User: The target is a type II toxin-antitoxin system RelE/ParE family toxin from Pseudonocardiaceae, possibly just one domain of it.

Target: MRQPIWRYYEAPGGGQTAAREIAKELGGDVRLVAKLAGLQDRITSGETLPRDCTPLGDGLVEARLSVQRNEWRLFYAVREDGLVLLALCFAAKKSQTIPRMIKQARKRLAEWDRRV

Starting nanobody: EVQLVESGGGVVQPGGSLRLSCAASGSISRGNVMAWYRQAPGKQRELVALIRPDGFTISADSVKGRFTISRVNAKDTVYLQMNSLRPEDTALYYCYMAFVRGDEDFGYWGQGTLVTVSS

Structure prediction before any mutation:
Amino acid sequence: MRQPIWRYYEAPGGGQTAAREIAKELGGDVRLVAKLAGLQDRITSGETLPRDCTPLGDGLVEARLSVQRNEWRLFYAVREDGLVLLALCFAAKKSQTIPRMIKQARKRLAEWDRRV
Amino acid sequence: EVQLVESGGGVVQPGGSLRLSCAASGSISRGNVMAWYRQAPGKQRELVALIRPDGFTISADSVKGRFTISRVNAKDTVYLQMNSLRPEDTALYYCYMAFVRGDEDFGYWGQGTLVTVSS
């Protein structure tokens, strides 16, 4: 059985990248990066915990990373018949509201889906 | 228990290159993050670069374009290619591995390998 792979959204021309958002939020702390990697691994293997994910419709999913008093959200979509987990955006809950993050994720996903 | 063994440190002139290696052994989980840190005398330890098994990397701004982290998953080995070395890169370079297993966090340090950049 082939497991899905993670890909990271990058706008045409190289702007607005999910990888840069992750680096901005977690880049100085390898333990936090490892916790995000663990969450992504559970998503990949279908072994999510009850609070890991909330489906948002149209293939968009909210994934939660909580460490002590800090919370982040990873928004991703399942694409290419389940073969791709597309990371769309990553942000600290302190820095953006959830509705704003969802709006950004949907905008990026619509742009991705228009590609040939 | 995980053990990390660094190698490749040495003395080099400004503008030179070195390649660091770190081999990991022991009870290692899938999804582990491997990283290089460095600490110069009198300074705080700082992250140089990290890499995940899927190839996702993060590098410090001070080394972008000059240092490249890579790994061979089958060997649990991480590398740091250091080009265009500067005197301010002089430091003890540490390998670090982190992963989560269940609810537990694991983190392991190597003993370090010294890099000296001087004329």

How does this design sit?

Reply: All structures and outcomes here are computed, and real binding may differ. Numbering runs sequentially along each chain, not by an antibody scheme.

The nanobody lies against a mostly helical surface. Its V33, Y37, L47, L50 and Y96 gather around target V30, while CDR2 reaches target Y8, A23 and A37. Salt bridges join binder R30 to target D41 and binder D105 to target K35. Each edited design is compared with the parent, meaning the best design so far.

User: How would R to F at position 52, in CDR2, change the interaction?

Reply: It likely wouldn't change the predicted strength, so the parent stays. Arginine hydrogen-bonds to target Y8 and Q40, which phenylalanine only grazes. The pose shifts, losing the bridge to target D41 but adding contacts at target A23 and L26, which may compensate.

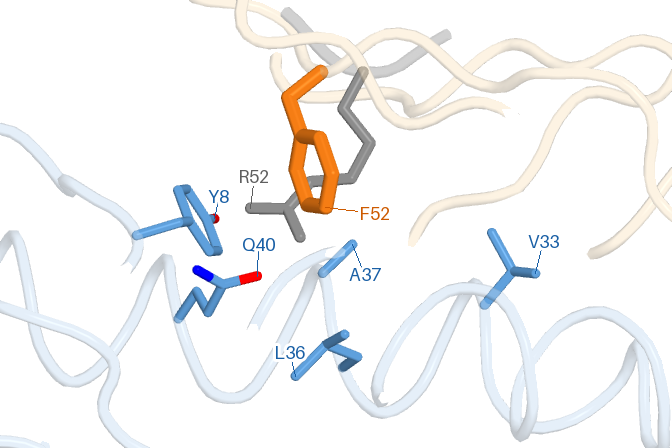
R to F at position 52 near target Y8 and Q40, with the old side chain gray, the new one orange and target residues blue. In every panel, a dashed line is a polar contact in that particular model; the text counts only contacts that most of the models share.

User: Following Y to K at position 96, F to W at 106 and G to D at 107, how does the binder compare?

Reply: It is predicted to bind worse than the parent. Among these CDR3 edits, lysine gives up tyrosine's packing against target V30 and its hydrogen bond to target R31, while the other two find no steady partner. Losing the ring is a plausible cause, though not isolated.

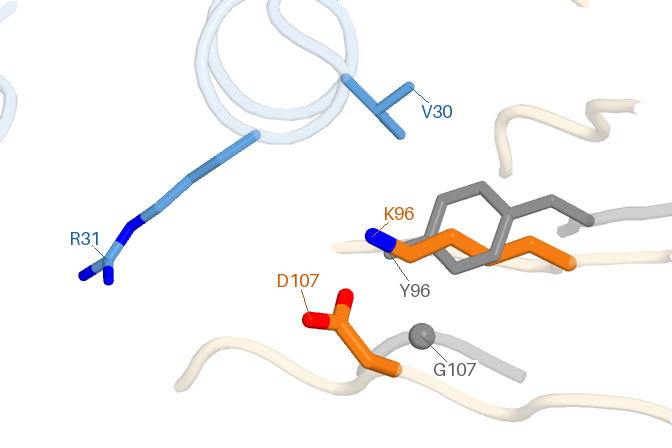
Y to K at position 96 and G to D at 107, with target V30 and R31.

User: Gain, loss or no change from R to Y at position 30 and F to R at 56?

Reply: A predicted loss. In CDR1, tyrosine cannot replace the salt bridge to target D41. In CDR2, arginine keeps phenylalanine's contact with target Y8 but not A19 or I22, and binder D54 loses its hydrogen bond. Either edit could be responsible.

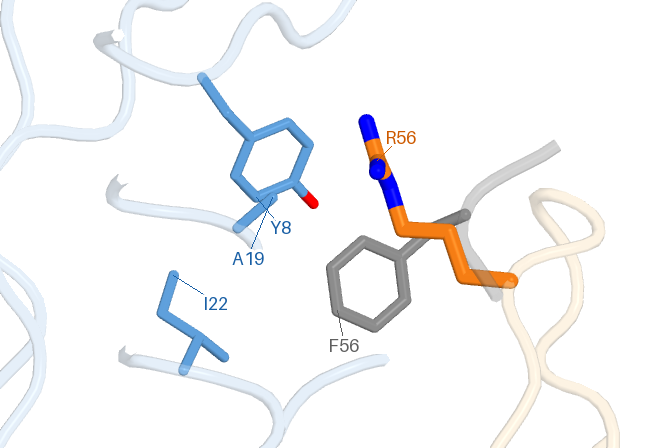
F to R at position 56, with target Y8, A19 and I22.

User: Which direction does binding move with G to L at position 31 and A to I at 35?

Reply: Downward, in the prediction. Two small CDR1 residues that skim the target become bulky without gaining firm contacts. The pose shifts, breaking the bridge to target D41 and pulling binder V33 off target V30 and A34, which suggests crowding.

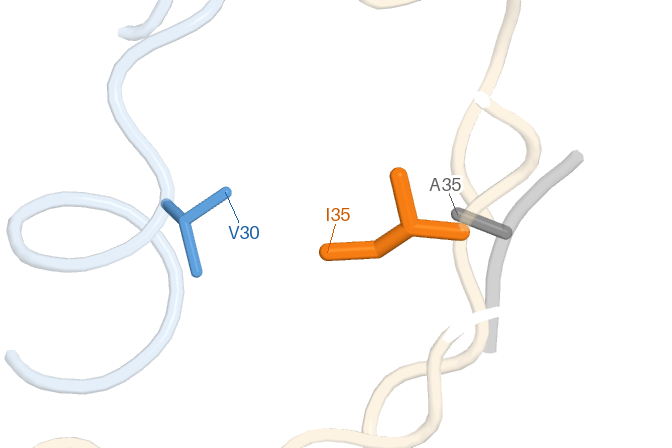
A to I at position 35, with target V30.

User: Is binding better after R to P at position 52, or not?

Reply: Better, yes, as modelled, and this becomes the parent. The contacts don't explain it: proline drops arginine's hydrogen bonds without any steady replacement, and binder Y96 loses its bond to target R31. Proline might favor a useful loop shape, but that is conjecture.

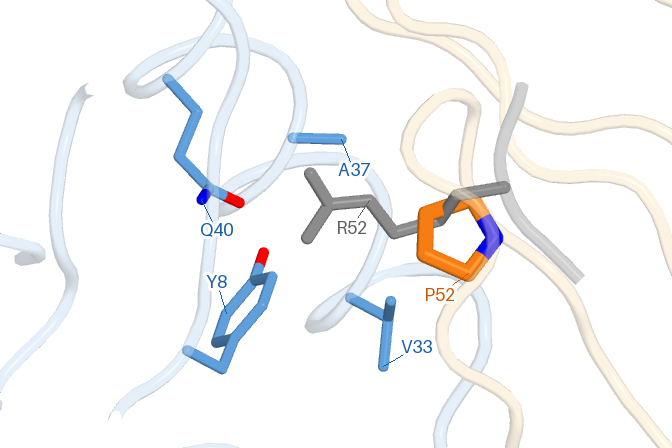
R to P at position 52, with target Y8, V33, A37 and Q40.

User: What would G to V at position 31, V to F at 33 and I to W at 58 do?

Reply: They would greatly weaken predicted binding, leaving no reliable placement on the target. In the parent, binder V33 nestles against target V30, V33 and A34, and binder I58 meets target A23. Three enlargements may be more than this close fit allows.

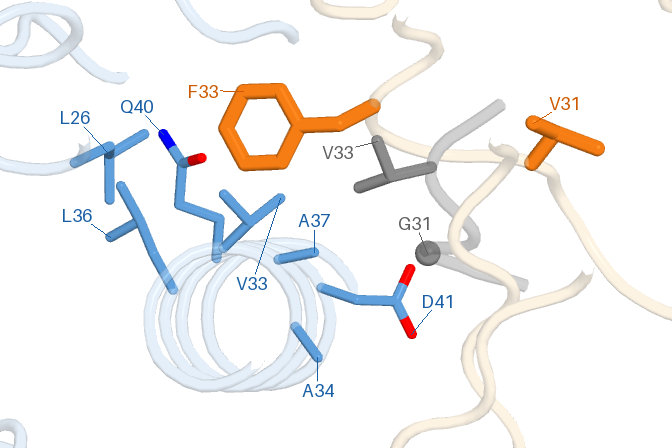
V to F at position 33 and G to V at 31, near target V33, A34 and A37.

User: How does the binder compare following G to H at position 31 and A to M at 98?

Reply: It is expected to bind far worse. Both replace glancing contacts with fuller ones: histidine hydrogen-bonds to target D41, and methionine, in CDR3, lies against target V30, R31 and A34. Binder R30 loses its packing with D41, but the contacts hardly account for so large a drop.

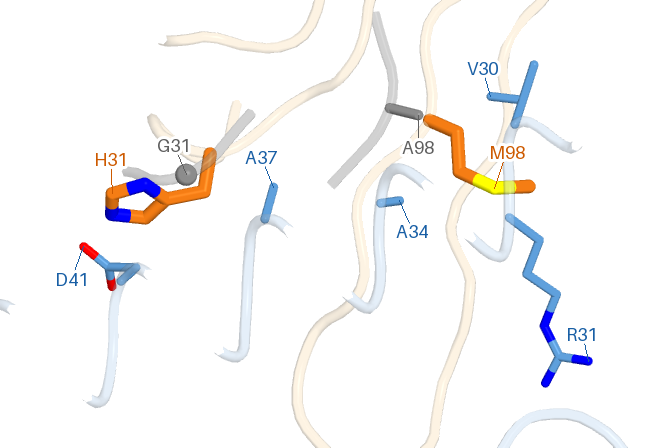
A to M at position 98 and G to H at 31, with target V30, R31, A34 and D41.

User: Gain, loss or no change from G to T at position 31?

Reply: No change is predicted, and the parent stays. Threonine settles against target G38 and D41, which glycine only brushes. There seems to be room for a modest side chain, though filling it brings no clear benefit.

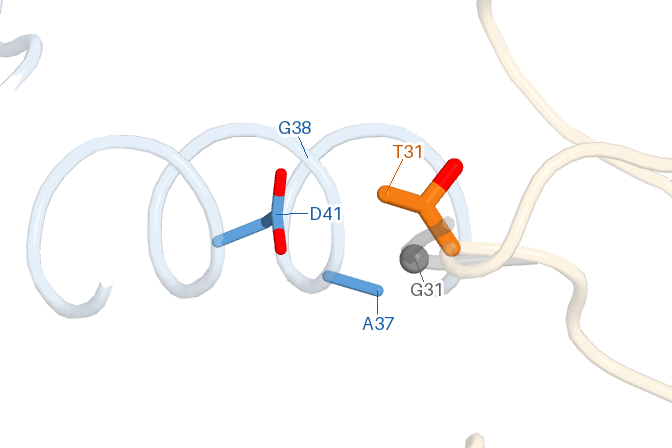
G to T at position 31, with target A37, G38 and D41.

User: Which way does binding move with R to D at position 30?

Reply: Downward, by the prediction. The salt bridge to target D41 disappears, leaving two acidic side chains in faint contact. As a lone edit, this points to the value of that charge pairing.

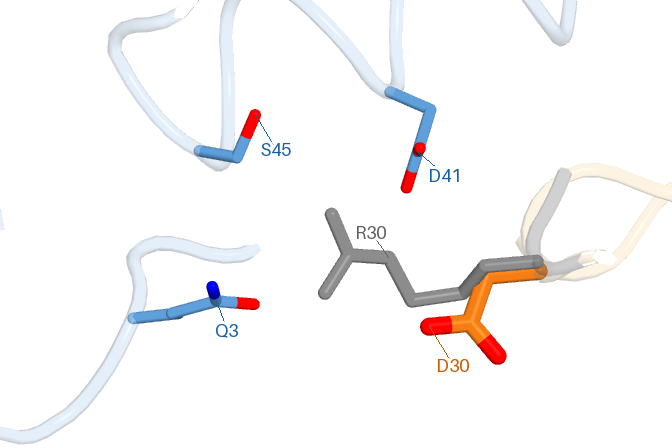
R to D at position 30, with target D41 and S45.

User: Is binding better after G to S at position 31, A to S at 35 and G to D at 107?

Reply: Yes, it is predicted to be better, and all three carry forward. The serines firm up light contacts, S31 with target D41 and S35 with target V30. Aspartate comes just within reach of the positively charged target R31, which glycine does not. The credit cannot be divided among them.

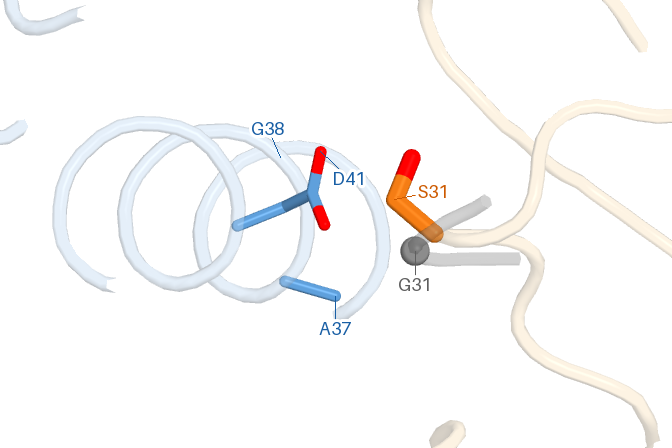
G to S at position 31, with target A37, G38 and D41.

User: How would P to M at position 52 and F to V at 56 change the interaction?

Reply: They would strengthen it in the model, making this the parent. Methionine rests on target V33 and A37, where proline scarcely reaches V33, and binder P53 now meets A37 too. Valine keeps target Y8 but releases I22. A flexible, nonpolar chain beside a smaller neighbor may suit this hydrophobic patch.

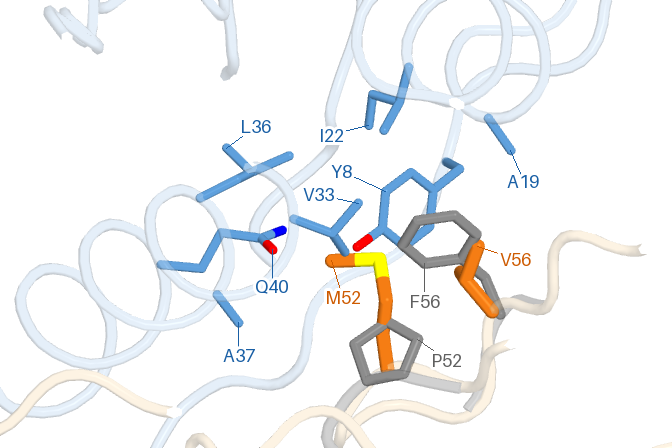
F to V at position 56 and P to M at 52, with target Y8, I22, V33 and A37.

User: Following S to T at position 31, S to A at 35 and P to D at 53, how does it compare?

Reply: Predicted binding is far worse. Threonine adds a hydrogen bond to target D41 and alanine touches target V30, but aspartate loses proline's contact with target A37. Both T31 and A35 are tolerated in an earlier design, so suspicion falls on placing a charge beside this nonpolar spot.

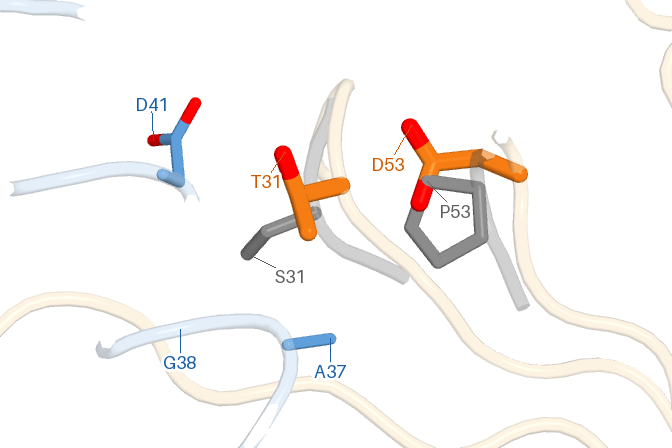
S to T at position 31 and P to D at 53, with target A37, G38 and D41.

User: Gain, loss or no change from L to I at position 50, F to Y at 99 and D to T at 105?

Reply: Essentially no predicted change, so the parent stays. Isoleucine keeps leucine's contacts with target V30 and V33 and adds G27. Either ring at 99 only skims target A34. Threonine swaps the salt bridge to target K35 for a hydrogen bond, perhaps an adequate substitute.

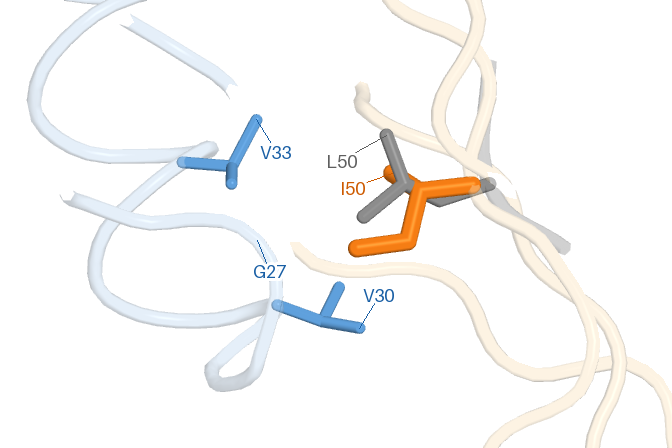
L to I at position 50, with target G27, V30 and V33.

User: Where does binding go with R to I at position 30, S to R at 35 and D to E at 54?

Reply: Sharply downward in the prediction, with no dependable pose. The edits remove the charge that pairs with target D41, put a long, charged chain near target V30, and lengthen the residue that hydrogen-bonds to target Y8. Any of these could contribute.

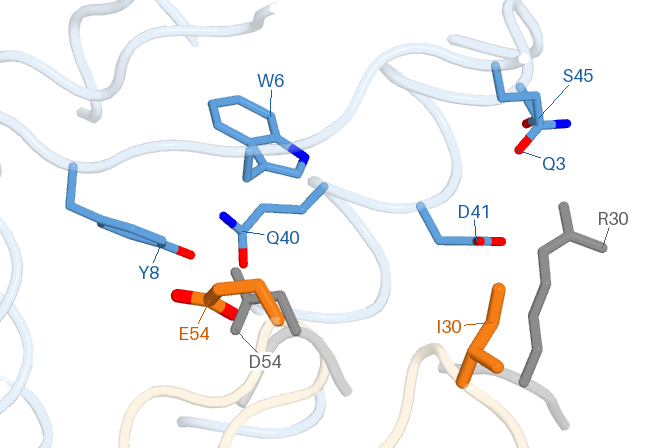
D to E at position 54 and R to I at 30, laid onto the parent's pose near target Y8 and D41.

User: Is binding better after M to F at position 52 and D to V at 54, or not?

Reply: No, it is predicted to be far worse. Phenylalanine keeps target V33 and trades A37 for I22 and L36. Valine still touches target Y8 but cannot hydrogen-bond to it. Since F52 is neutral in the starting design, the lost bond is a reasonable suspect, though the surroundings now differ.

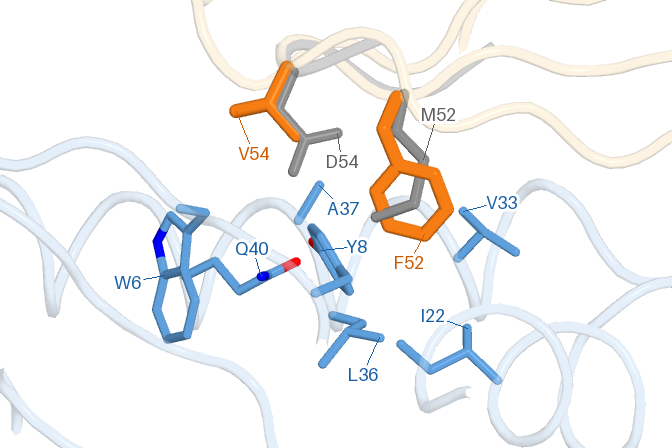
M to F at position 52 and D to V at 54, with target Y8, I22, V33 and L36.

User: How would D to P at position 105 change the interaction?

Reply: Predicted binding would stay about level, and the parent is kept. Proline forfeits the salt bridge to target K35, while the backbone of binder G102 gains a hydrogen bond to target R42. The bridge appears dispensable, or at least replaceable.

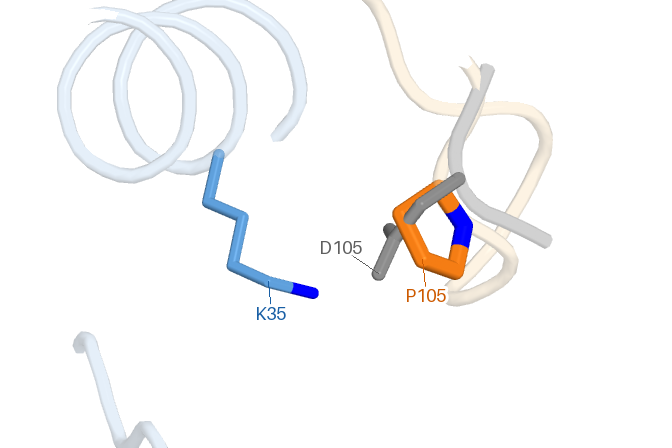
D to P at position 105, with target K35.

User: How does the binder compare following L to M at position 50 and D to S at 105?

Reply: It is expected to bind comparably, so the parent stays. Methionine covers target V30 and V33 as leucine does and also reaches G27. Serine hydrogen-bonds to target K35 in place of the bridge. Both positions seem accommodating.

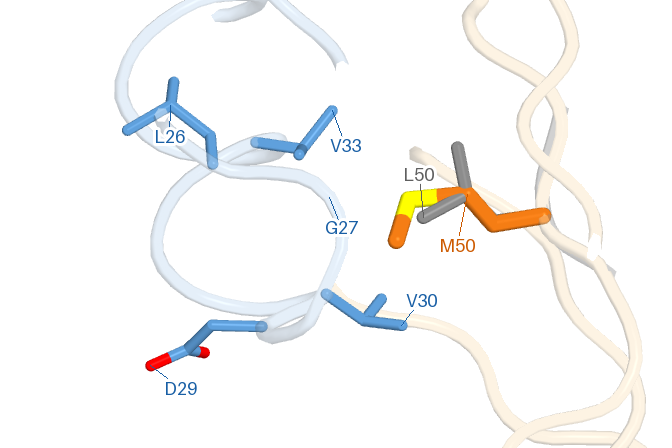
L to M at position 50, with target G27, V30 and V33.

User: Gain, loss or no change from S to K at position 31 and V to P at 100?

Reply: A loss, as computed. Lysine goes beyond serine's simple contact to form a salt bridge with target D41, but binder R30 loses its own, so the two may compete. In CDR3, proline leaves valine's partner, target K35, for A34, A37 and G38. Their effects can't be separated.

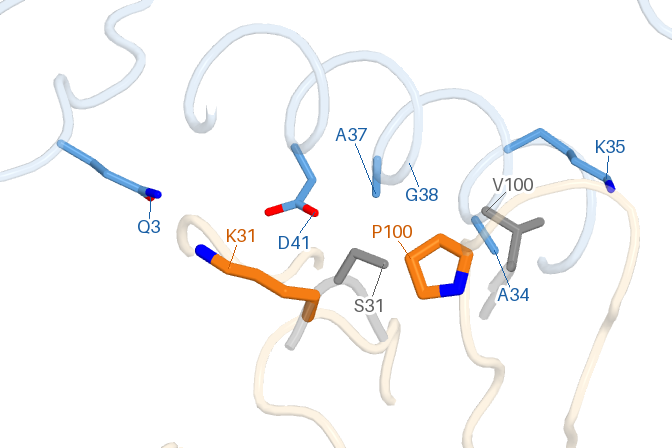
V to P at position 100 and S to K at 31, with target A34, K35, A37 and D41.

User: Which direction does binding move with R to K at position 30 and Y to E at 96?

Reply: Steeply downward, in the prediction. Lysine keeps arginine's charge yet makes no steady contact with target D41. Glutamate loses tyrosine's hydrogen bond to target R31 and sets a charge against nonpolar target V30. Both changes plausibly hurt.

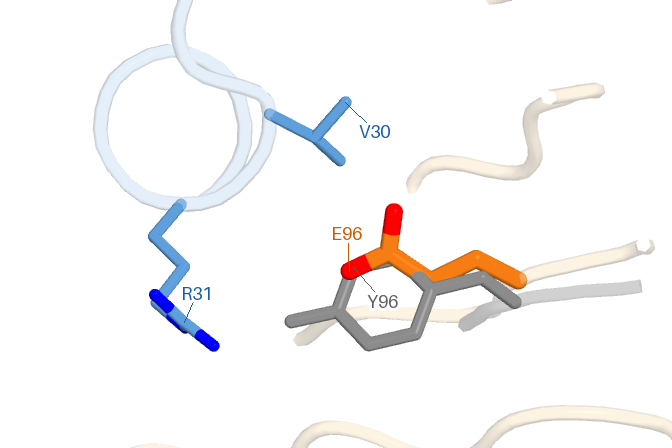
Y to E at position 96, with target V30 and R31.

User: Which design is best overall?

Reply: The one carrying S31, S35, M52, V56 and D107. It is predicted to bind far better than the start, with a confidently modelled interface in which binder D107 forms a salt bridge with target R31.

Final nanobody: EVQLVESGGGVVQPGGSLRLSCAASGSISRSNVMSWYRQAPGKQRELVALIMPDGVTISADSVKGRFTISRVNAKDTVYLQMNSLRPEDTALYYCYMAFVRGDEDFDYWGQGTLVTVSS

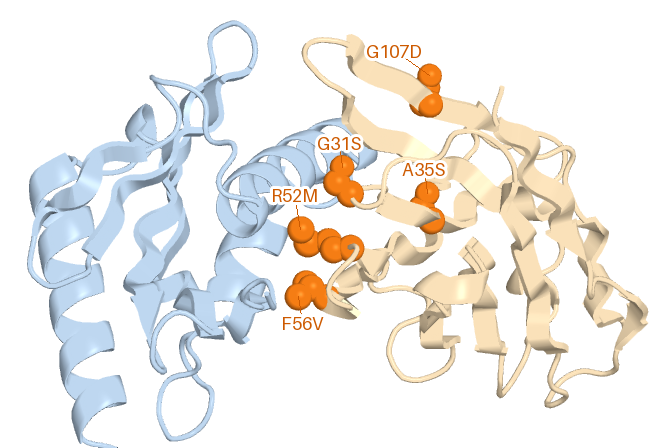
The final complex, with the target pale blue, the binder pale orange and side chains that differ from the start as orange spheres.

User: What does this target want from a binder?

Reply: The predictions favor a snug, largely nonpolar cover over target V30, V33, A34 and A37, supplied by binder V33, Y37, L47, L50, M52, P53 and Y96. Isoleucine or methionine also serves at 50. Binder V56 and I58 extend the cover to target Y8 and A23.

Around that core they favor arginine at 30 facing target D41, aspartate at 54 bonding to target Y8, and small residues at 31 and 35. Aspartate at 107 complements target R31 but appears in both a better and a worse design, and position 105 accepts several replacements.

They disfavor replacing binder R30, adding bulk at 31, 33, 35 or 98, and putting charges at 53 or 96. Only the first rests on a lone edit, so the others are less certain. Extra contacts alone do not ensure better predicted binding.